# Designing a Nanobody Against a bAvd-like Domain-Containing Protein

The target is a bAvd-like domain-containing protein from bacteria.

Target sequence: MSSGSIPTVYVQWETFLHWLLDRTEGFPKRLRFTLTSRIDNRALDVFERLVEARYSRDKINLLSAINRDLEILRLLLRIAHDRRALDHRAFDHATVQIDTTGRMIGGWLRQQRQRSNTR

Starting nanobody, with both chains numbered sequentially from the first residue shown: QVQLVESGGGSVQAGGSLRLSCAASGQTRRLRLFGWFRQAPGKEREGVAALFPILGKTYYADSVKGRFTVSLDNAKNTVYLQMNSLKPEDTALYYCAANDRFNRDMLDPEFYSYWGQGTQVTVSA

The two are predicted to dock like this:
Amino acid sequence: MSSGSIPTVYVQWETFLHWLLDRTEGFPKRLRFTLTSRIDNRALDVFERLVEARYSRDKINLLSAINRDLEILRLLLRIAHDRRALDHRAFDHATVQIDTTGRMIGGWLRQQRQRSNTR
Amino acid sequence: QVQLVESGGGSVQAGGSLRLSCAASGQTRRLRLFGWFRQAPGKEREGVAALFPILGKTYYADSVKGRFTVSLDNAKNTVYLQMNSLKPEDTALYYCAANDRFNRDMLDPEFYSYWGQGTQVTVSA
């Protein structure tokens, strides 16, 4: 079949992470130690937790932490847009990527909770 | 709780090479940034090279570009600084540093929380 498949959440986030870090590199220097650092490190927290979740027995806690990280990122990126560090098109793109990741995390969480209940 | 131990320093003649090693131990899984710094007598500590492992990106001070190479062996938790075409101006105490947070000012020592004790590099004319 020639239809595209939805990539794994790891591939989705890694692709977005590269894009996001390129965008934050262009943020004004006055934001570097505050907003930029918070966005960069939060996105890296998500990446590390995704890698850990593949092999950990503590998947539910890690995936829940990722959901909280995604919400924080949405807020920080809205602030970046309000401060004109991120233009409207880039902000819309980031929102779509975060929402896509969030849906994948939600599905993964439901799967893990069902496994715990049916075993 | 990260500990960094440098080794590989010594004396060489100008034009020579040295490889510094920095063994990291403790809770190293969360380290996002590794750096090499140096300090000559009477001077401020300056950034030499940095490594951002997640993207495999390396950064160098202009004074060492093309001569120095930083790398990481994840299996050994060891960072290397390969120093080629050494000059007397490279004479300094070399420090390994690391941080659990990423910052784009990667050669600024203020953003590194973990430090080794240093290894001396002396380059004679």

Every structure and every outcome below was computed, not measured in a laboratory.

## 1. R30->N / F52->M / R101->N

The first design made three changes to the starting nanobody, the first baseline: R30->N in CDR1, F52->M in CDR2 and R101->N in CDR3. Its predicted affinity was about the same, so none of the three was carried forward.

The contacts at these positions hardly moved. Binder residue 30 had no steady contact with the target before or after. F52 had packed against L21 and L44, on the target's helices, and M52 did the same. N101 still packed against the target's N41, as R101 had. Nearby, L55 exchanged L21 for L17 and F47, and I54 lost L44. A likely reason for the even result is that methionine, like phenylalanine, is nonpolar and large enough to cover two leucines.

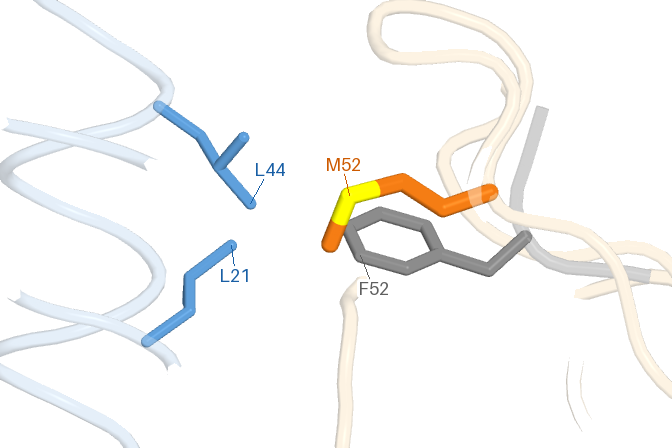
Close-up of F52->M, with the old side chain in gray, the new one in orange and the target's L21 and L44 in blue. Only one of the repeated predictions is pictured each time, with dashes for its possible hydrogen bonds; the text follows the consensus of the predictions, so the two can differ.

## 2. D108->E

This design made a single change in CDR3, D108->E. It ranked level with the baseline in predicted affinity, and the baseline kept D108.

Neither side chain made a steady contact with the target. Aspartate and glutamate carry the same negative charge and differ only in length, so a swap between them at a position that touched nothing would be expected to matter little.

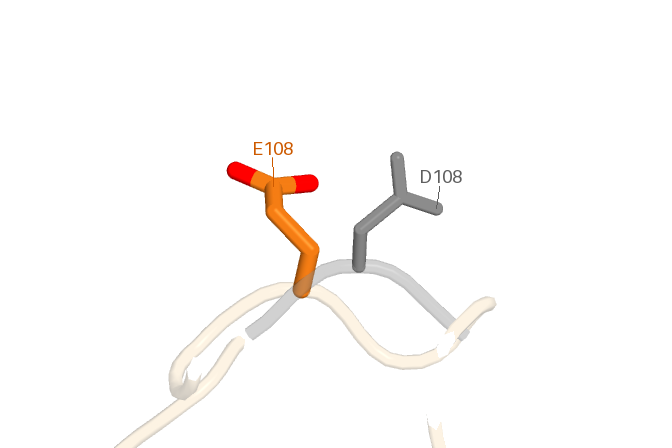
Close-up of D108->E, where no target residue is close enough to be drawn.

## 3. L31->V / R101->Y / N103->Y

Here one change fell in CDR1, L31->V, and two in CDR3, R101->Y and N103->Y. The design was a better predicted binder than the baseline, and all three changes were carried forward.

Residue 31 had no steady contact in either form. At 101, the arginine had packed against the target's N41 alone, while the tyrosine packed against both S37 and N41. At 103, the asparagine had only come near F33 and S37, whereas the tyrosine packed firmly on F33, an aromatic residue in a target loop. The binder's D105 also settled against the target's R32. The gain may reflect the larger surface that two aromatic rings can cover, but the changes came together and their shares cannot be separated.

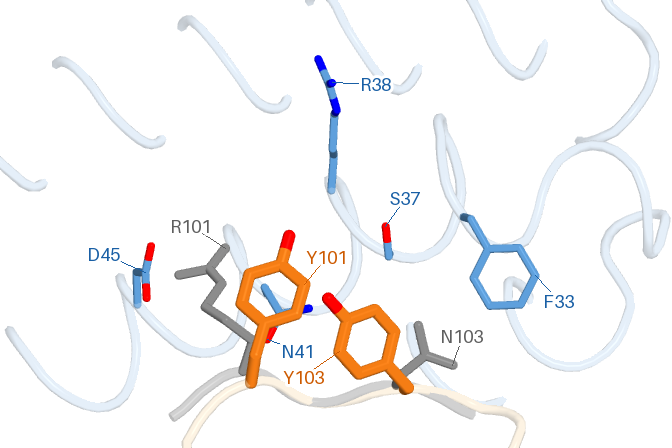
Close-up of R101->Y and N103->Y, with the target's F33, S37, R38, N41 and D45.

## 4. L55->Y / D105->L

The next design paired L55->Y in CDR2 with D105->L in CDR3. It was a poorer predicted binder, and the baseline stood.

Y55 did well on paper: it kept the packing that L55 had made on the target's H18 and L21, and it added an H-bond to D22. The loss was at 105. There the aspartate had formed a salt bridge with the target's R32, and the leucine packed on F33 instead. F102 also lost its contact with L44, and Y103 lost F33. Leucine has no charge to offer an arginine, which may account for the drop, though this design does not isolate either change.

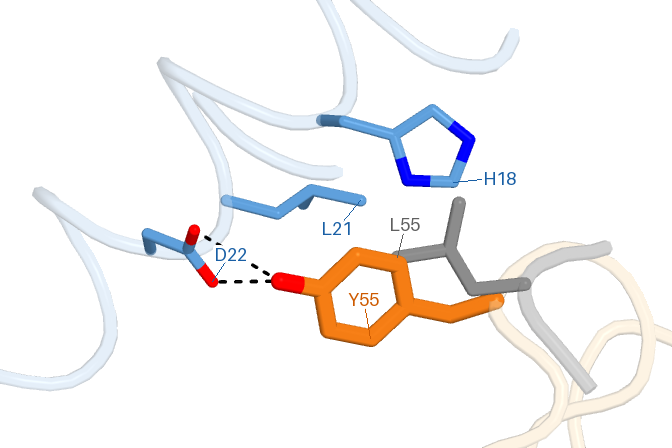
Close-up of L55->Y, with the target's H18, L21 and D22.

## 5. I54->L / F102->W

This design changed I54->L in CDR2 and F102->W in CDR3. It was predicted to destabilize the complex severely, and neither change was kept.

The contacts give little warning of so large a fall. I54 had packed on the target's L44 and F47, and L54 packed on F47 and E48. W102 kept everything F102 had, namely packing on D40 and L44 and a backbone H-bond to N41, and it added packing on L21. The only loss elsewhere was the packing of the binder's D105 on the target's R32. The listed contacts do not explain the result, and the two changes were not separated here.

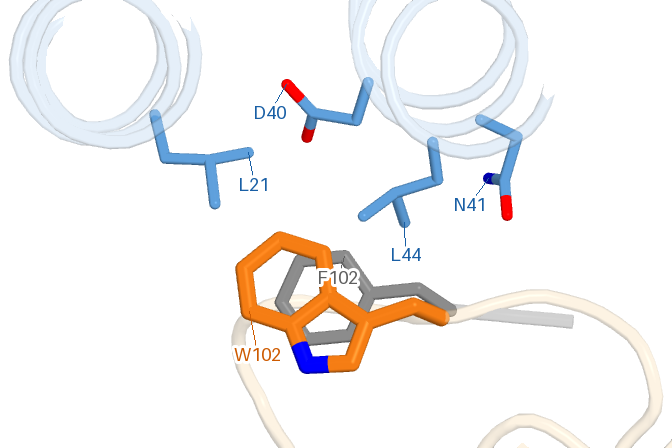
Close-up of F102->W, with the target's L21, D40, N41 and L44.

## 6. R104->S / D105->E

Two neighbors in CDR3 changed together, R104->S and D105->E. Predicted affinity was lower than the baseline's, so R104 and D105 stayed.

R104 had been one of the busiest residues in the interface. It made H-bonds to T24 and to the backbone of L21, a salt bridge with D40, and packing contacts with E25 and R32, all on the target. S104 came close only to E25 and made no firm contact. E105 kept the salt bridge with the target's R32 but not the packing against it. Serine is short and uncharged, so it probably could not replace what the arginine did. The change at 105 may have contributed too.

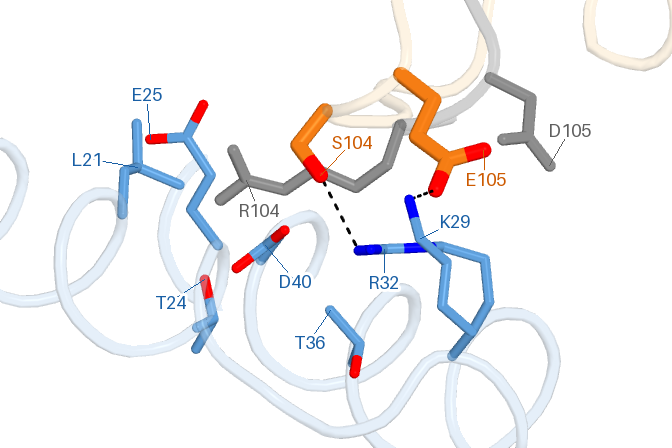
Close-up of R104->S and D105->E, with the target's L21, T24, E25, K29, R32, T36 and D40.

## 7. Y101->N

A single change, Y101->N in CDR3, was tested on the baseline. The design ranked lower in predicted affinity, and Y101 was retained.

Y101 had packed on the target's S37 and N41, and N101 kept only N41. Y103 shifted from F33 to S37, and the binder's D105 no longer packed on the target's R32. Since nothing else was changed, the drop belongs to this position. Asparagine is smaller than tyrosine and has no aromatic ring, so it probably covered too little of the helix surface here.

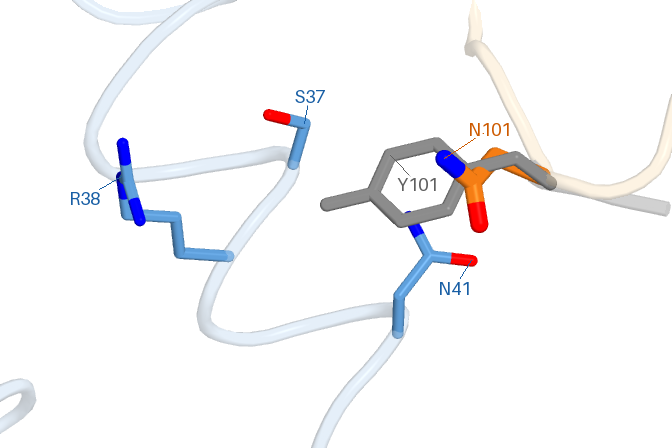
Close-up of Y101->N, with the target's S37, R38 and N41.

## 8. F111->D

This design replaced an aromatic residue near the end of CDR3 with an acid, F111->D. It was a poorer predicted binder than the baseline, which kept F111.

F111 had packed on the target's F33. D111 only came near F33 and R32, with no firm contact to either. Y103 picked up S37 and R104 picked up L21, but these gains did not make up the difference. A charged side chain is a poor partner for an aromatic ring, which is the likeliest reason for the loss.

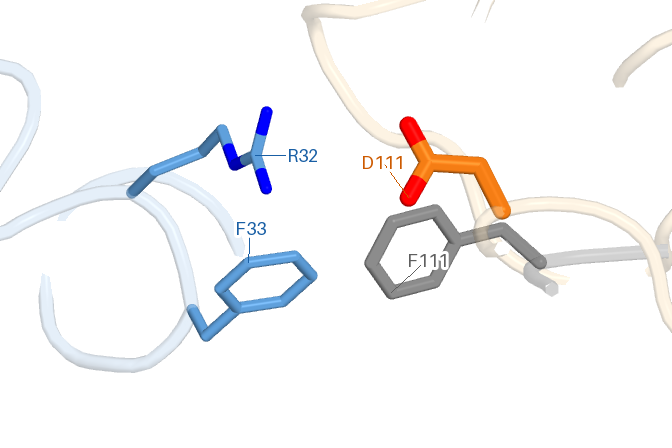
Close-up of F111->D, with the target's R32 and F33.

## 9. R32->T

The one change here was in CDR1, R32->T. Predicted affinity fell sharply, and the baseline kept its arginine.

The binder's R32 had formed salt bridges with D45 and E48, two acids on a target helix, along with an H-bond to N41 and packing on L44. With T32, the model could not place the nanobody reliably, so there are no new contacts to compare. Threonine is short and neutral. It cannot pair with the two acids, and that is probably why the loss was so large.

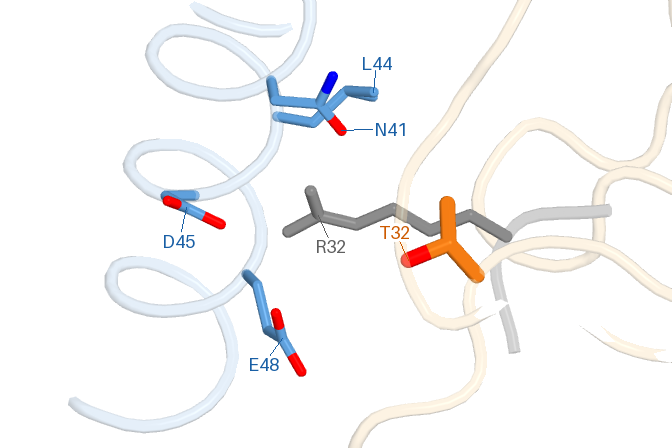
Close-up of R32->T, with the target's N41, L44, D45 and E48.

## 10. R32->H / R104->F

Two arginines were replaced at once, R32->H in CDR1 and R104->F in CDR3. The design was a far poorer predicted binder, and both arginines remained in the baseline.

Again no dependable placement came out. The change at 32 put at risk the pairing with the target's D45 and E48, and the change at 104 removed the charge that had paired with D40. Loss of the arginine at 32 had already been very costly by itself, so it could account for this result. The effect of F104 cannot be read from this design.

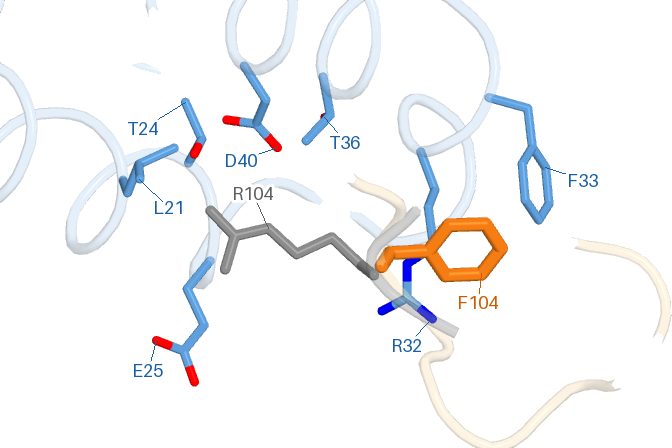
Close-up of R104->F, with the variant laid onto the earlier design's pose, and the target's L21, T24, E25, R32, F33, T36 and D40.

## 11. R32->N / F111->P

This design joined R32->N in CDR1 to F111->P in CDR3. It was predicted to destabilize the complex by a wide margin, and the baseline did not change.

The model settled on no reliable pose, so the new side chains cannot be assigned any contacts. Asparagine is polar but carries no charge, so it could not form the salt bridges that the binder's R32 made with D45 and E48. That fits the size of the drop. Whether P111 did further harm by giving up the packing on F33 is unknown.

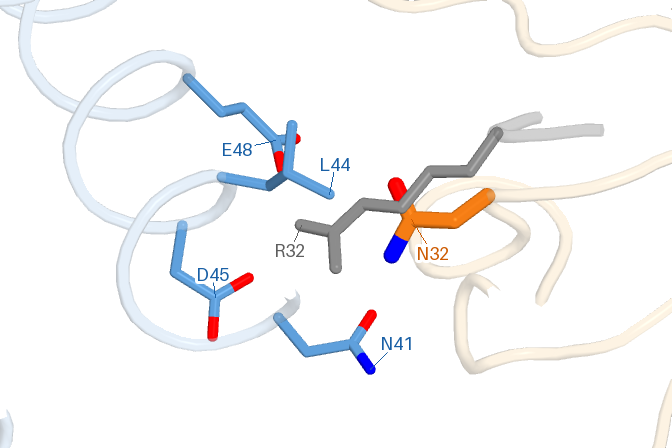
Close-up of R32->N, with the target's N41, L44, D45 and E48.

## 12. R32->F / Y101->S / R104->H

Three changes were combined: R32->F in CDR1, with Y101->S and R104->H in CDR3. The design ranked far below the baseline in predicted affinity, and none of them was adopted.

The predicted placement was once more too uncertain to interpret. Phenylalanine is large but uncharged, so size alone did not seem to make up for the missing charge opposite D45 and E48. S101 and H104 were untested passengers here, and this result says nothing firm about either.

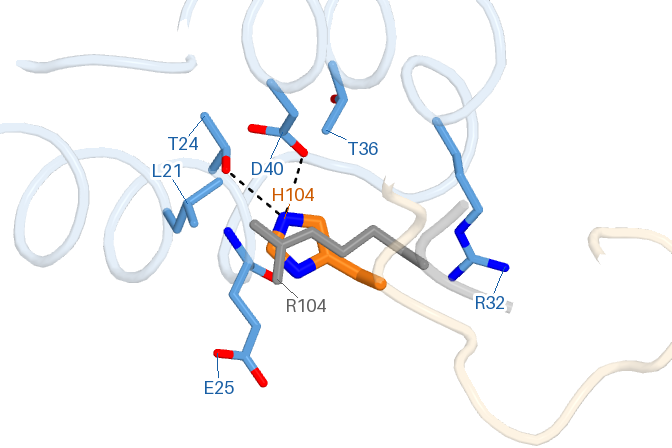
Close-up of R104->H, with the target's L21, T24, E25, R32, T36 and D40.

## 13. I54->L

I54->L in CDR2 was now tested by itself. The design showed essentially no difference in predicted affinity, and the baseline kept I54.

I54 had packed on the target's L44 and F47, and L54 kept only F47. The binder's D105 added packing on F33. Isoleucine and leucine are nonpolar and equal in size, which may be why the swap was tolerated. The result also bears on the fifth design: I54->L alone did not cause a large fall, so suspicion there shifts to F102->W or to the combination.

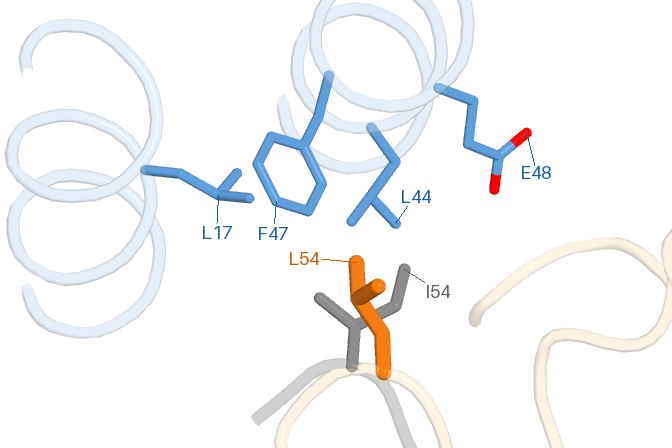
Close-up of I54->L, with the target's L17, L44, F47 and E48.

## 14. L55->I / D105->S

This design changed L55->I in CDR2 and D105->S in CDR3. It came out even with the baseline in predicted affinity, and neither change was carried forward.

I55 still packed on the target's H18 but lost L21. S105 gave up the salt bridge with the target's R32, yet it made an H-bond to that same residue and packed on F33. The binder's K57 gained a salt bridge with E25. Serine is polar and could still engage the arginine, which may have softened the loss of charge.

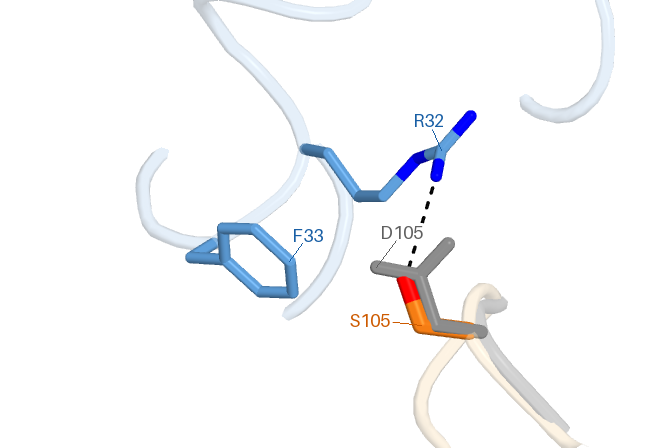
Close-up of D105->S, with the target's R32 and F33.

## 15. R32->S / Y101->R / F102->R

R32->S in CDR1 was combined with Y101->R and F102->R in CDR3. The design was a much poorer predicted binder, and the baseline held.

No trustworthy pose emerged. Serine, small and neutral, could not have paired with D45 and E48. F102 had packed on the target's D40 and L44, and putting a charged arginine there may have hurt as well, but the change at 32 is enough to hide any separate effect.

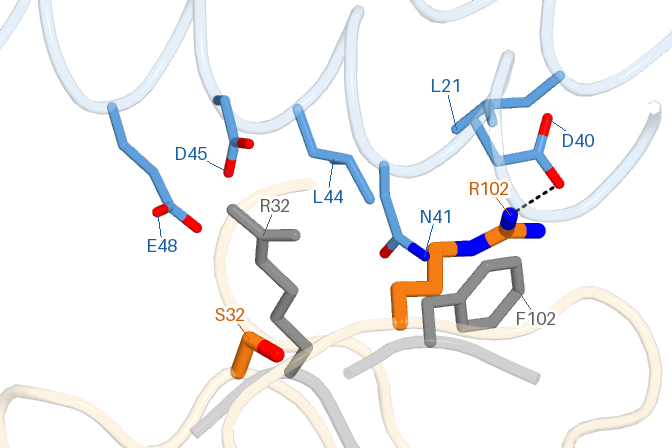
Close-up of F102->R and R32->S, with the target's L21, D40, N41, L44, D45 and E48.

## 16. R104->H

R104->H in CDR3 was tested alone. The design was predicted to stabilize the complex relative to the baseline, and H104 was carried forward.

The histidine gave up the salt bridge that R104 had made with the target's D40, but it kept an H-bond to D40 and another to T24. It also made an H-bond to the backbone of E25 and packed on L21, T24 and E25. Y103 gained packing on S37. Histidine joins a polar character to a flat aromatic ring, and that mix may suit a pocket that offers both H-bond partners and surface to pack on.

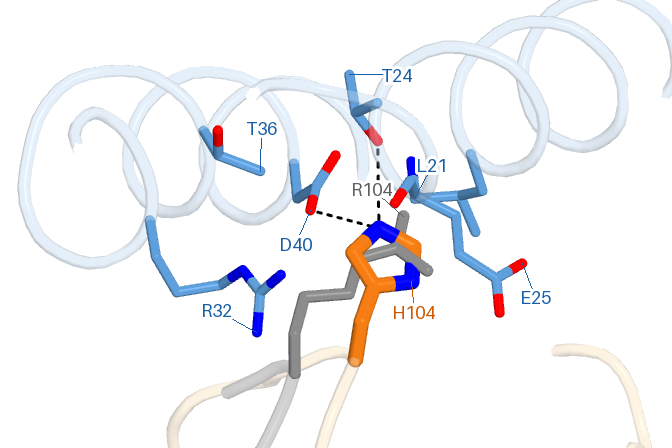
Close-up of R104->H, with the target's L21, T24, E25, R32, T36 and D40.

## 17. D105->Y / F111->V

With H104 in the baseline, this design made two more changes in CDR3, D105->Y and F111->V. Predicted affinity was higher again, and both changes were carried forward.

D105 had formed a salt bridge with the target's R32. Y105 instead packed on K29 and R32 and made an H-bond to the backbone of E25. V111 lost the packing on F33 and only came near R32. Meanwhile the binder's D108 and E110 both formed salt bridges with the target's R32, and E110 packed on F33. These two acids may have taken over the charge pairing, leaving the tyrosine free to pack. The two changes were not tested apart.

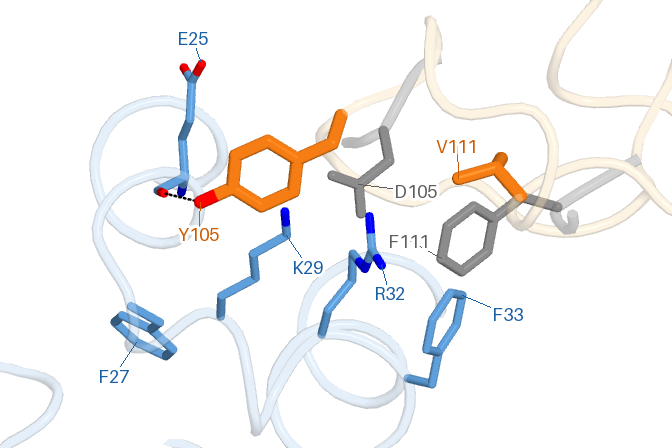
Close-up of D105->Y and F111->V, with the target's E25, F27, K29, R32 and F33.

## 18. H104->V

The change here was H104->V in CDR3. The design was a far poorer predicted binder, and H104 stayed.

H104 had made H-bonds to T24, to D40 and to the backbones of L21 and E25, and it had packed on L21, T24 and E25. V104 packed on E25 and did nothing more. The binder's R32 lost its H-bond to the backbone of N41, and E110 lost both R32 and F33 on the target. Valine's side chain is nonpolar and cannot form H-bonds, which probably explains much of the drop.

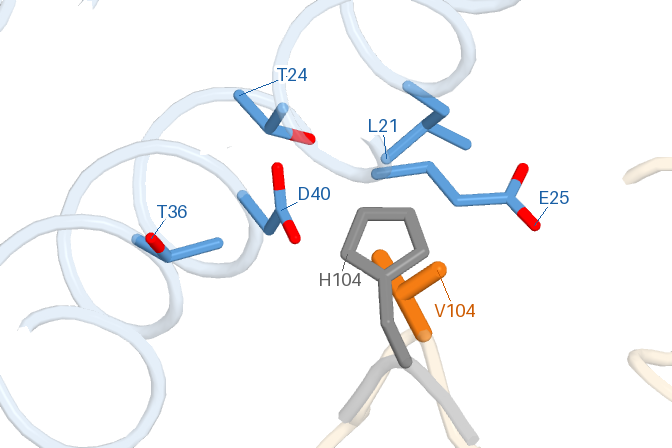
Close-up of H104->V, with the target's L21, T24, E25, T36 and D40.

## The best design

The seventeenth design remained the overall best, and it was predicted to bind far better than the starting nanobody. It carried L31->V, R101->Y, N103->Y, R104->H, D105->Y and F111->V.

Sequence of the best design: QVQLVESGGGSVQAGGSLRLSCAASGQTRRVRLFGWFRQAPGKEREGVAALFPILGKTYYADSVKGRFTVSLDNAKNTVYLQMNSLKPEDTALYYCAANDYFYHYMLDPEVYSYWGQGTQVTVSA

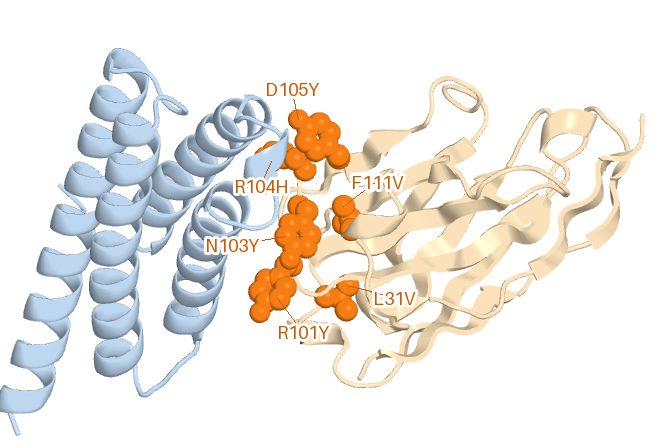
The whole final complex, with the target in pale blue, the binder in pale orange and the side chains that differ from the start as orange spheres.

## What this target wants from a binder

The predictions favored a long, positively charged side chain at binder position 32, facing the target's D45 and E48. Threonine alone failed badly there, and every design with histidine, asparagine, phenylalanine or serine at 32 did too, though those carried other changes. Arginine should be kept.

Position 104 favored a side chain that can both H-bond and pack. Histidine beat arginine, and valine was far worse than histidine. Serine also fared worse, alongside a second change.

Position 101 favored tyrosine over asparagine, which was tested alone. Tyrosine at 103 and at 105 appeared only in winning combinations, so the support for each is good but shared. At 105, leucine and glutamate came in poorer designs and serine in an even one, always with a partner change.

The CDR2 positions 52, 54 and 55 favored nonpolar side chains against the target's leucines, H18 and F47. Leucine for isoleucine at 54 made no difference, and methionine at 52 was tolerated in company. Phenylalanine is the safe choice at 102, since both designs that replaced it fell far, although neither isolated it.

At 111, an acid was unfavorable, while valine was acceptable beside Y105. The acids at 108 and 110 are worth keeping in that setting, because both paired with the target's R32. That advice rests on contacts, as neither was varied there.